Antibody design against a pneumococcal DapH/DapD/GlmU-related protein

The starting design is an antibody Fv that sits on loops of its target, a DapH/DapD/GlmU-related protein from Streptococcus pneumoniae, using all three VH CDRs and CDR-L3. Every structure and binding effect here is computed, and none is measured.

Target sequence: MTIQHHVTLGIKNDDRIIIGENCFIGAYAFILGNVKIGANSKIGAGTIVLHDVPDGSTVVNPVELKALASEANVQ

Starting design: VH: QVQLVQSGAEVKKPGASVKVSCKVSGYSFNYLVFHWVRQAPGKGLEWMGGFHPRADKAIYAQKFQGRVTMTEDTSTDTAYMELSSLRSEDTAVYYCATLISGDSETNGLDPWGQGTLVTVSS VL: QSVVTQPPSVSAAPGQKVTISCSGSSSNIGSYVVSWYQQLPGTAPKLLIYDNNKRPSGIPDRFSGSKSGTSATLGITGLQTGDEADYYCGTYDSSIDDDVFGGGTKLTVL

A model of the two together, with the target as the first chain:
Amino acid sequence: MTIQHHVTLGIKNDDRIIIGENCFIGAYAFILGNVKIGANSKIGAGTIVLHDVPDGSTVVNPVELKALASEANVQ
Amino acid sequence: QVQLVQSGAEVKKPGASVKVSCKVSGYSFNYLVFHWVRQAPGKGLEWMGGFHPRADKAIYAQKFQGRVTMTEDTSTDTAYMELSSLRSEDTAVYYCATLISGDSETNGLDPWGQGTLVTVSS
Amino acid sequence: QSVVTQPPSVSAAPGQKVTISCSGSSSNIGSYVVSWYQQLPGTAPKLLIYDNNKRPSGIPDRFSGSKSGTSATLGITGLQTGDEADYYCGTYDSSIDDDVFGGGTKLTVL
């Protein structure tokens, strides 16, 4: 298990975070709440994790969000 | 594509404070990790700290502890850096930048704002 | 006095190859990934390389990065006059718990 620099594991005293075997947590990642990170998972740098991660996952921030800059559309 | 647009140049006297803004477009503000880096005239880059808006958490470089505050306003998608007790050696261009997104291990910064010149003179 | 060091300048002719070194220690380059930045005169830095050897989208493959031991190297092939700039390496240093930059290297294309 590798946890890089400036990773944040919870904000509140009662947050319970469980990290499985062989996980990699990138720098500046933020994990909040009662969250289990499944074994053999990779959390990309700067990623916000708020929910359980299944075994063998790679988690990054949503890519689709970079298209939100022009959300001045009328519906 | 993320864009960072910073506030205009400022002239300050020693002992004052300066607050530089960094307005974000092109991505959700709360997913970004902001870094502030300064560059004195003719000198290299100097990291000042990082700020994660969703966590409301700042990490300040050891050199600036006690003088720097990094904050945000999510209603305007704007990050702020405030440096207090200014001295002449704080004359520099101040950059905001964001941590590169994706499957990375890094503290690599992409993109950068255009920079804000702060001149401290008596 | 950066904890990582770079040569103050390098030069080469158009079309040639140049390398720029970044020397550190086990508390930084020896343990953590390296990024490289280009700063054209009067502009903000631009990320060239992250995670030692990866290029962001839009950076041509004539820019390359590598790391061995406590040293990192930026390679630039097919030099162009538009490559004249200052180049910085960046990493994390656990001894001071800061992100750090090298002092910068000025590339002149003659």

Numbering is sequential along each chain and follows no antibody scheme. Binder residues are marked VH or VL; unmarked residues are the target's. VH Y31 lies against I48, N61, P62 and L65, while VH V33, VH H35 and VH L99 surround Y28. CDR-H3 also reaches F24, K42 and A45, and VL Y92 rests on H5 and H6. Each design is made from the best so far, called the template.

1. Q: What happens with VH Y31→N, VL Y92→D and VL D97→V? Besides the tyrosine packing just described, the VH Y31 backbone hydrogen-bonds to N61, and VL D97 grazes H6. A: Predicted affinity is much lower, and no reliable pose emerges. Losing both aromatic rings is a plausible cause, though the replacements cannot be judged separately.

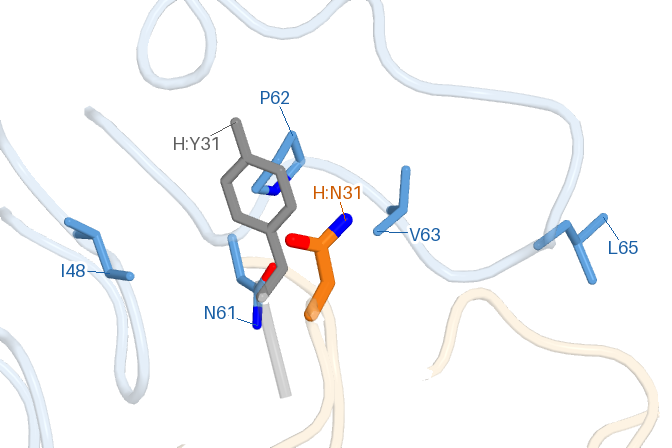
VH Y31→N near I48, N61, P62 and L65, with the old side chain gray, the new one orange and target residues blue. In every panel, a dashed line is a polar contact in that particular model; the text goes by what most predictions agree on, which may be fewer bonds.

2. Q: VH L32 has no consistent target contact. How does VH L32→F fare? A: It lowers predicted affinity. The binder's placement becomes uncertain, so contacts offer no explanation; perhaps the ring disturbs CDR-H1.

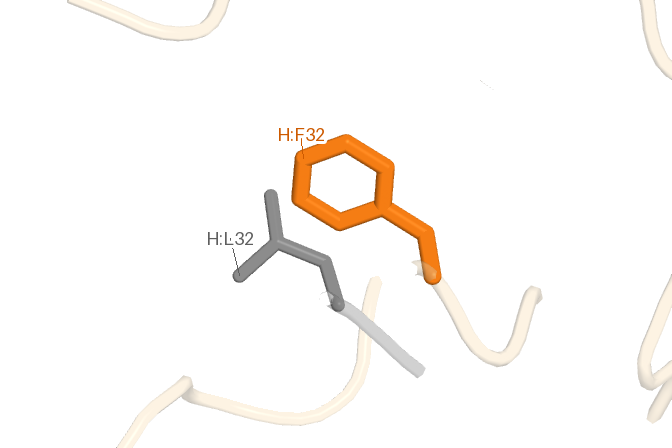
VH L32→F, with no target residue near enough to draw.

3. Q: VH Y27 hydrogen-bonds to the backbone of P62. What does VH Y27→W do? A: Predicted affinity is lower. Tryptophan leans on V63 but lacks tyrosine's hydroxyl, and the new packing apparently does not repay the lost bond.

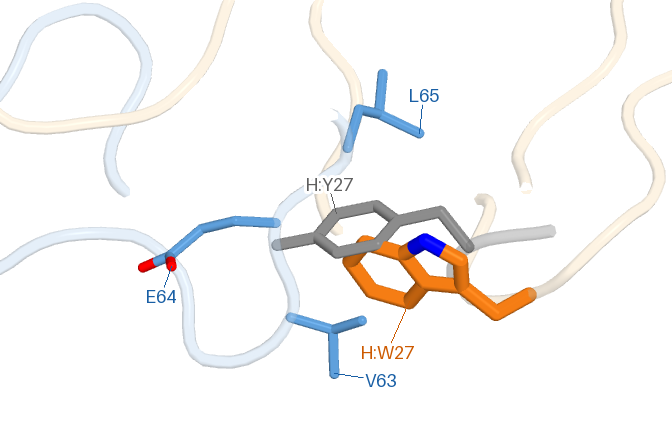
VH Y27→W near V63, E64 and L65, with the old binder overlaid on the new pose.

4. Q: What about VH S101→G, where the serine makes no lasting target contact? A: Predicted affinity is about the same, and the starting design remains the template. Glycine makes no lasting contact either. The VH D103 backbone gains a hydrogen bond to K42, seemingly worth little here.

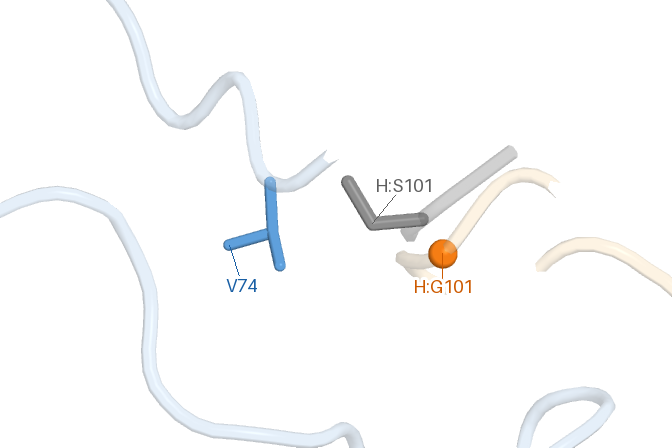
VH S101→G, shown with target V74.

5. Q: Suppose VH S101→G comes with VH N107→G and VL D99→E. VH N107 brushes H5, and VL D99 hydrogen-bonds to Y28. What follows? A: Predicted affinity is higher, and all three replacements enter the template. VL E99 hydrogen-bonds to both H5 and Y28, VH G107 grazes A45, and VH T106 settles against Q4 and H5. The VH D103 backbone bond to K42 appears again, while VH H52 leaves F30. Glutamate's longer reach or glycine's backbone freedom may help, but no single replacement can take the credit.

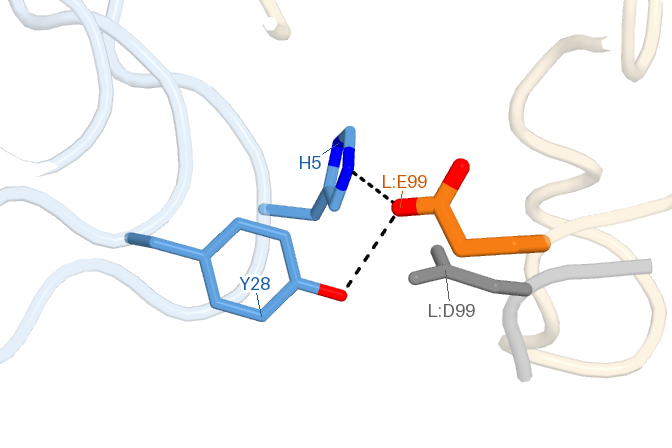
VL D99→E beside target H5 and Y28.

6. Q: In this template VH Y31 covers I48, N61 and P62, VH G107 grazes A45, and VL Y92 rests on H5. What comes of VH Y31→N, VH G107→S and VL Y92→G? A: Predicted affinity is far lower, with no dependable pose. As in design 1, both tyrosines are gone, which suggests that at least one matters.

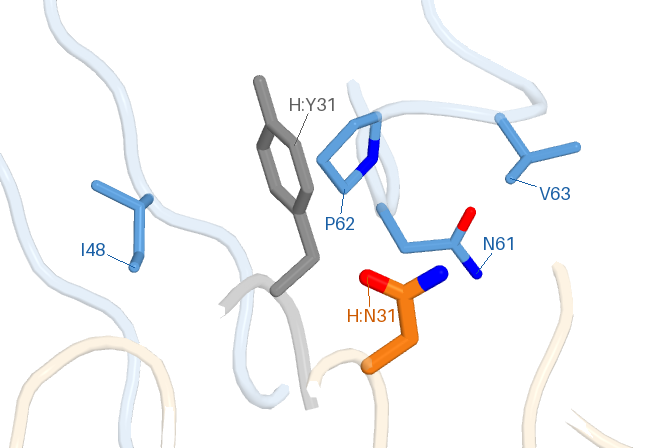
VH Y31→N with target I48, N61, P62 and V63.

7. Q: VH I59 lies against H6. How does VH I59→N compare? A: This design has higher predicted affinity and becomes the template. Asparagine keeps the H6 contact, VH H52 returns to F30, and VH A55 meets T8. A compact polar side chain may suit the histidine and let CDR-H2 settle closer.

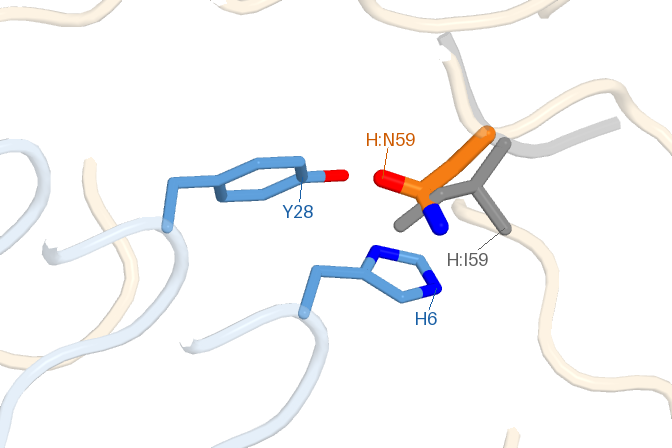
VH I59→N beside target H6 and Y28.

8. Q: VH N59 touches H6, VL D97 now packs against and hydrogen-bonds to H6, and VH G101 has no regular partner. What do VH N59→L, VH G101→S and VL D97→E give? A: Much lower predicted affinity. VH L59 reaches H6 and Y28, and VH E105 gains a salt bridge to K42, but VL E97 only skims H6. VH A55 leaves T8, VH T106 leaves H5, and VH D103 loses its backbone bond to K42. A loosened hold on the histidines may outweigh the gains.

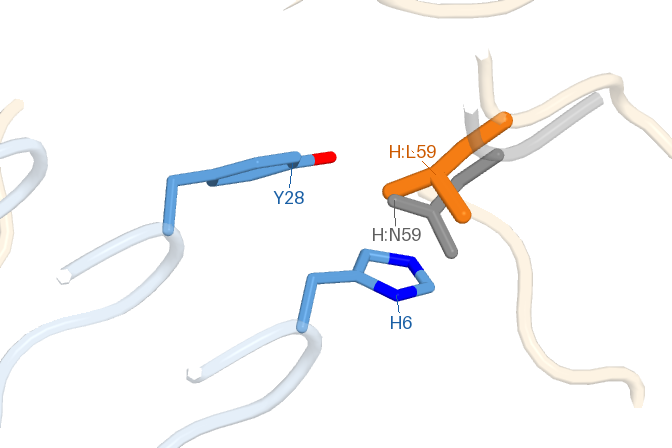
VH N59→L beside target H6 and Y28.

9. Q: With VH G101 still making no steady contact, what is the effect of VH G101→D? A: Predicted affinity comes out lower. Aspartate just reaches N61, and VH A55 leaves T8. These small shifts explain little; since serine and glycine perform alike in design 4, the added charge or bulk may be responsible.

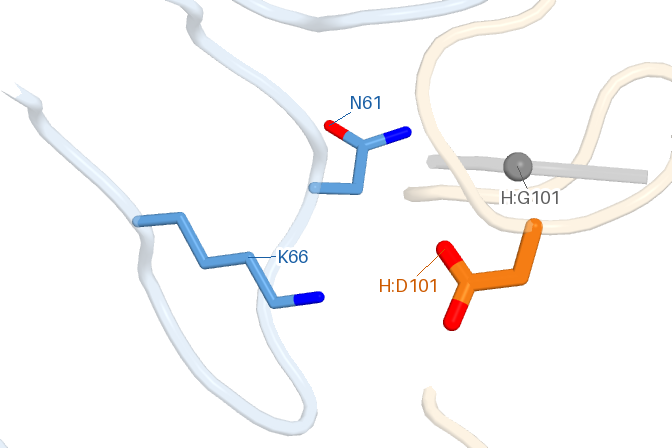
VH G101→D with target N61 and K66.

10. Q: Consider VH G107→R, VL R55→I and VL Y92→K. The glycine grazes A45, the original arginine has no stable target contact, and the tyrosine rests on H5. What results? A: Predicted affinity is much lower, and the binder cannot be placed with confidence. Crowding at VH 107 or loss of the ring on H5 could each contribute.

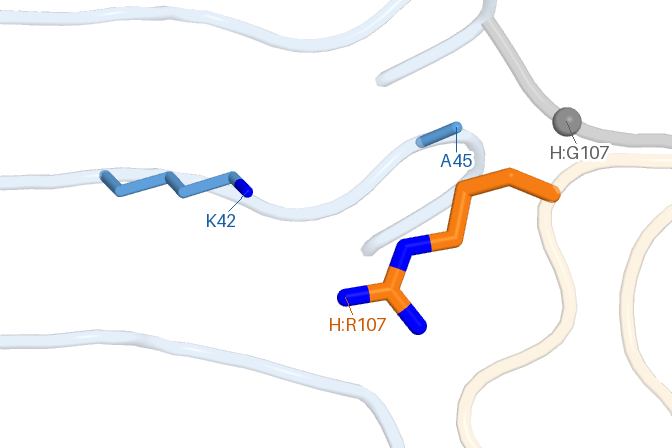
VH G107→R near K42 and A45, with the variant overlaid on the earlier design's pose.

11. Q: VH G102 lightly touches G44, A45 and V60. What does VH G102→L bring? A: Far lower predicted affinity. Leucine only brushes V60, the VH D103 backbone bond to K42 disappears, and VH A55 leaves T8. Glycine probably allows a close approach or a backbone turn that leucine cannot match.

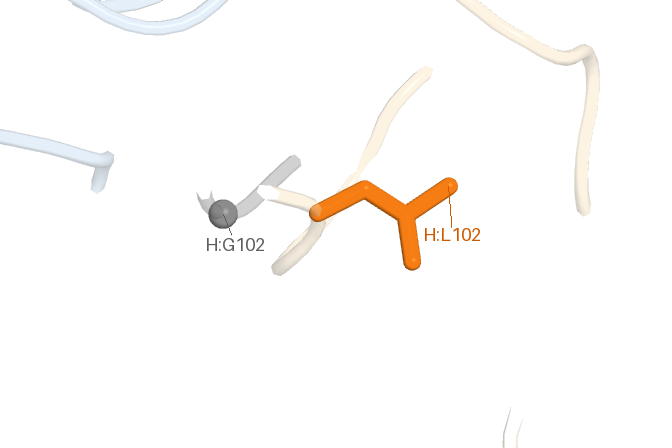
VH G102→L, with the old binder overlaid on the new pose and no target residue near enough to draw.

12. Q: VH L99 sits against Y28 and A45, VL N53 has no persistent contact, and VL Y92 meets H5. How do VH L99→R, VL N53→M and VL Y92→N fare? A: Together they make predicted affinity much lower. VH R99 keeps Y28 but loses A45, VL N92 still meets H5, and VL D97 stops packing against H6. A charge in a nonpolar contact and a missing ring are both plausible costs.

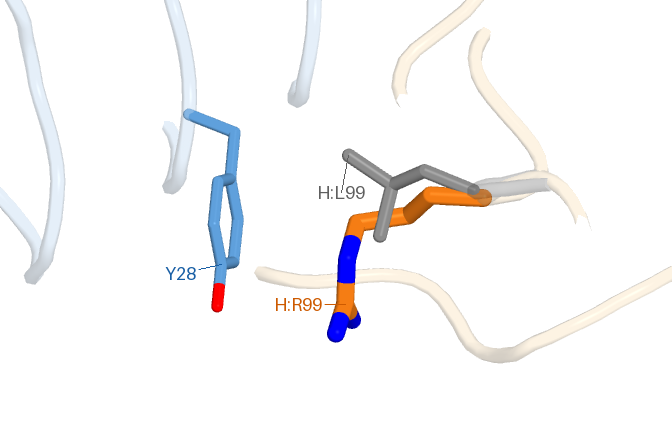
VH L99→R beside Y28, with the old binder overlaid on the new pose.

13. Q: VH S104 hydrogen-bonds to A45, backbone to backbone. What happens with VH S104→D? A: Predicted affinity is far lower. Aspartate forms a salt bridge with K42, while the A45 bond and the VH A55 contact with T8 vanish. The charged side chain may draw the loop out of register.

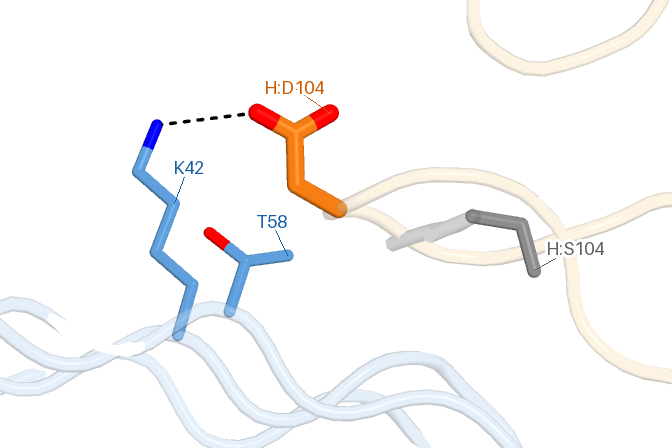
VH S104→D near K42 and T58, with the old binder overlaid on the new pose.

14. Q: VH T106 nestles against H5 and A27. What about VH T106→D? A: Predicted affinity is essentially unchanged, so the template keeps threonine. Aspartate retains both contacts and adds a hydrogen bond to H5, perhaps offset by the cost of shedding water. VH A55 leaves T8 here too, so that loss alone is unlikely to explain the earlier drops.

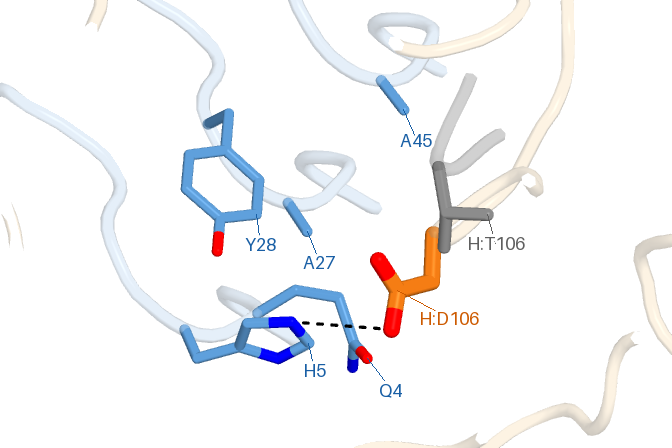
VH T106→D among target Q4, H5, A27, Y28 and A45.

15. Q: VH D103 hydrogen-bonds to K42 through its backbone. What does VH D103→F do? A: Predicted affinity is higher, and this becomes the template. The ring spreads over F24, K42, I43, G44, T58 and V60, and VL K54 no longer sits close to the like-charged K42. Covering this largely nonpolar patch, to which lysine can offer its hydrocarbon stem, likely explains the gain.

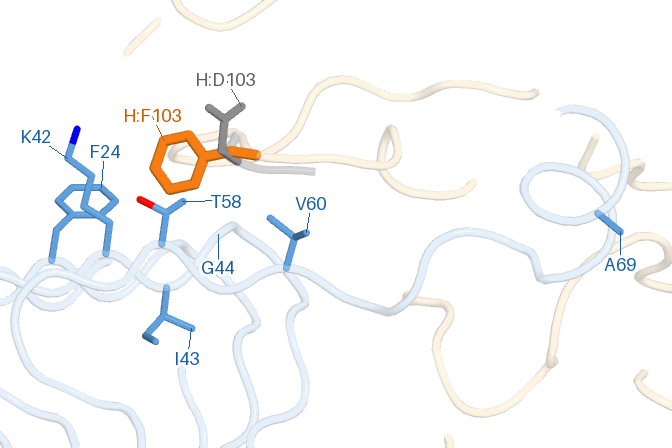
VH D103→F with target F24, K42, I43, G44, T58 and V60.

16. Q: VH Y31 covers I48, N61 and P62, VH N59 touches H6, and VH G107 grazes A45. What follows from VH Y31→N, VH N59→T and VH G107→F? A: Predicted affinity is much lower. VH N31 keeps I48 and the backbone bond to N61 but no longer packs against N61 or P62. VH T59 holds H6, and VH F107 finds no steady partner. VH H52 gains a bond to the Y28 backbone, while VH Y27 loses its bond to P62 and VL D97 its packing on H6. A weaker hold around P62 is one likely cause, though the replacements are not separated.

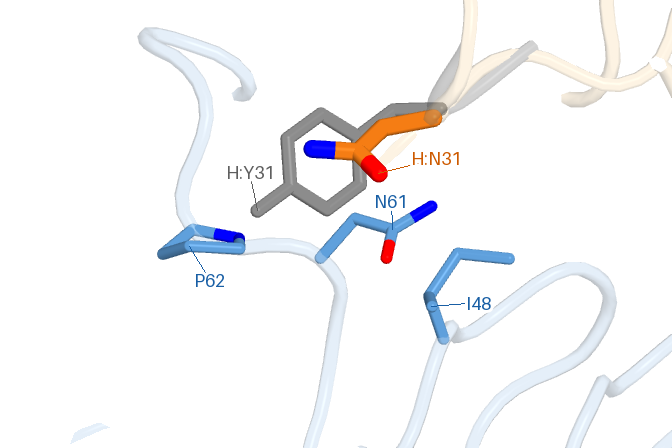
VH Y31→N beside target I48, N61 and P62.

The best overall is design 15, with a confidently modelled interface and much higher predicted affinity than the start. It carries VH I59→N, VH S101→G, VH D103→F, VH N107→G and VL D99→E.

Final design: VH: QVQLVQSGAEVKKPGASVKVSCKVSGYSFNYLVFHWVRQAPGKGLEWMGGFHPRADKANYAQKFQGRVTMTEDTSTDTAYMELSSLRSEDTAVYYCATLIGGFSETGGLDPWGQGTLVTVSS VL: QSVVTQPPSVSAAPGQKVTISCSGSSSNIGSYVVSWYQQLPGTAPKLLIYDNNKRPSGIPDRFSGSKSGTSATLGITGLQTGDEADYYCGTYDSSIDDEVFGGGTKLTVL

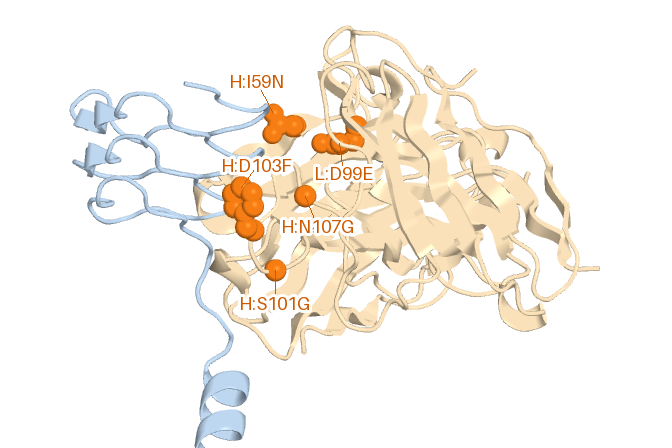
The whole final complex, with the target pale blue, the binder pale orange and side chains that differ from the start as orange spheres.

What does this target want from a binder? The predictions favor an aromatic ring at VH 103 over the patch around F24 and V60, and a compact polar asparagine at VH 59 beside H6; each is supported by a single replacement. They also favor tyrosine at VH 27 for the P62 backbone, glycine at VH 102, and serine at VH 104, whose backbone pairs with A45.

On the less direct evidence of combined replacements, they favor tyrosines at VH 31 and VL 92, leucine at VH 99 against Y28, and glycine at VH 107, with VL D97 hydrogen-bonding to H6 and VL E99 to H5 and Y28. They disfavor added bulk at VH 32, VH 102 and probably VH 107, and aspartate at VH 101 or VH 104. A salt bridge to K42 appears to be a poor trade when it costs CDR-H3 a backbone hydrogen bond.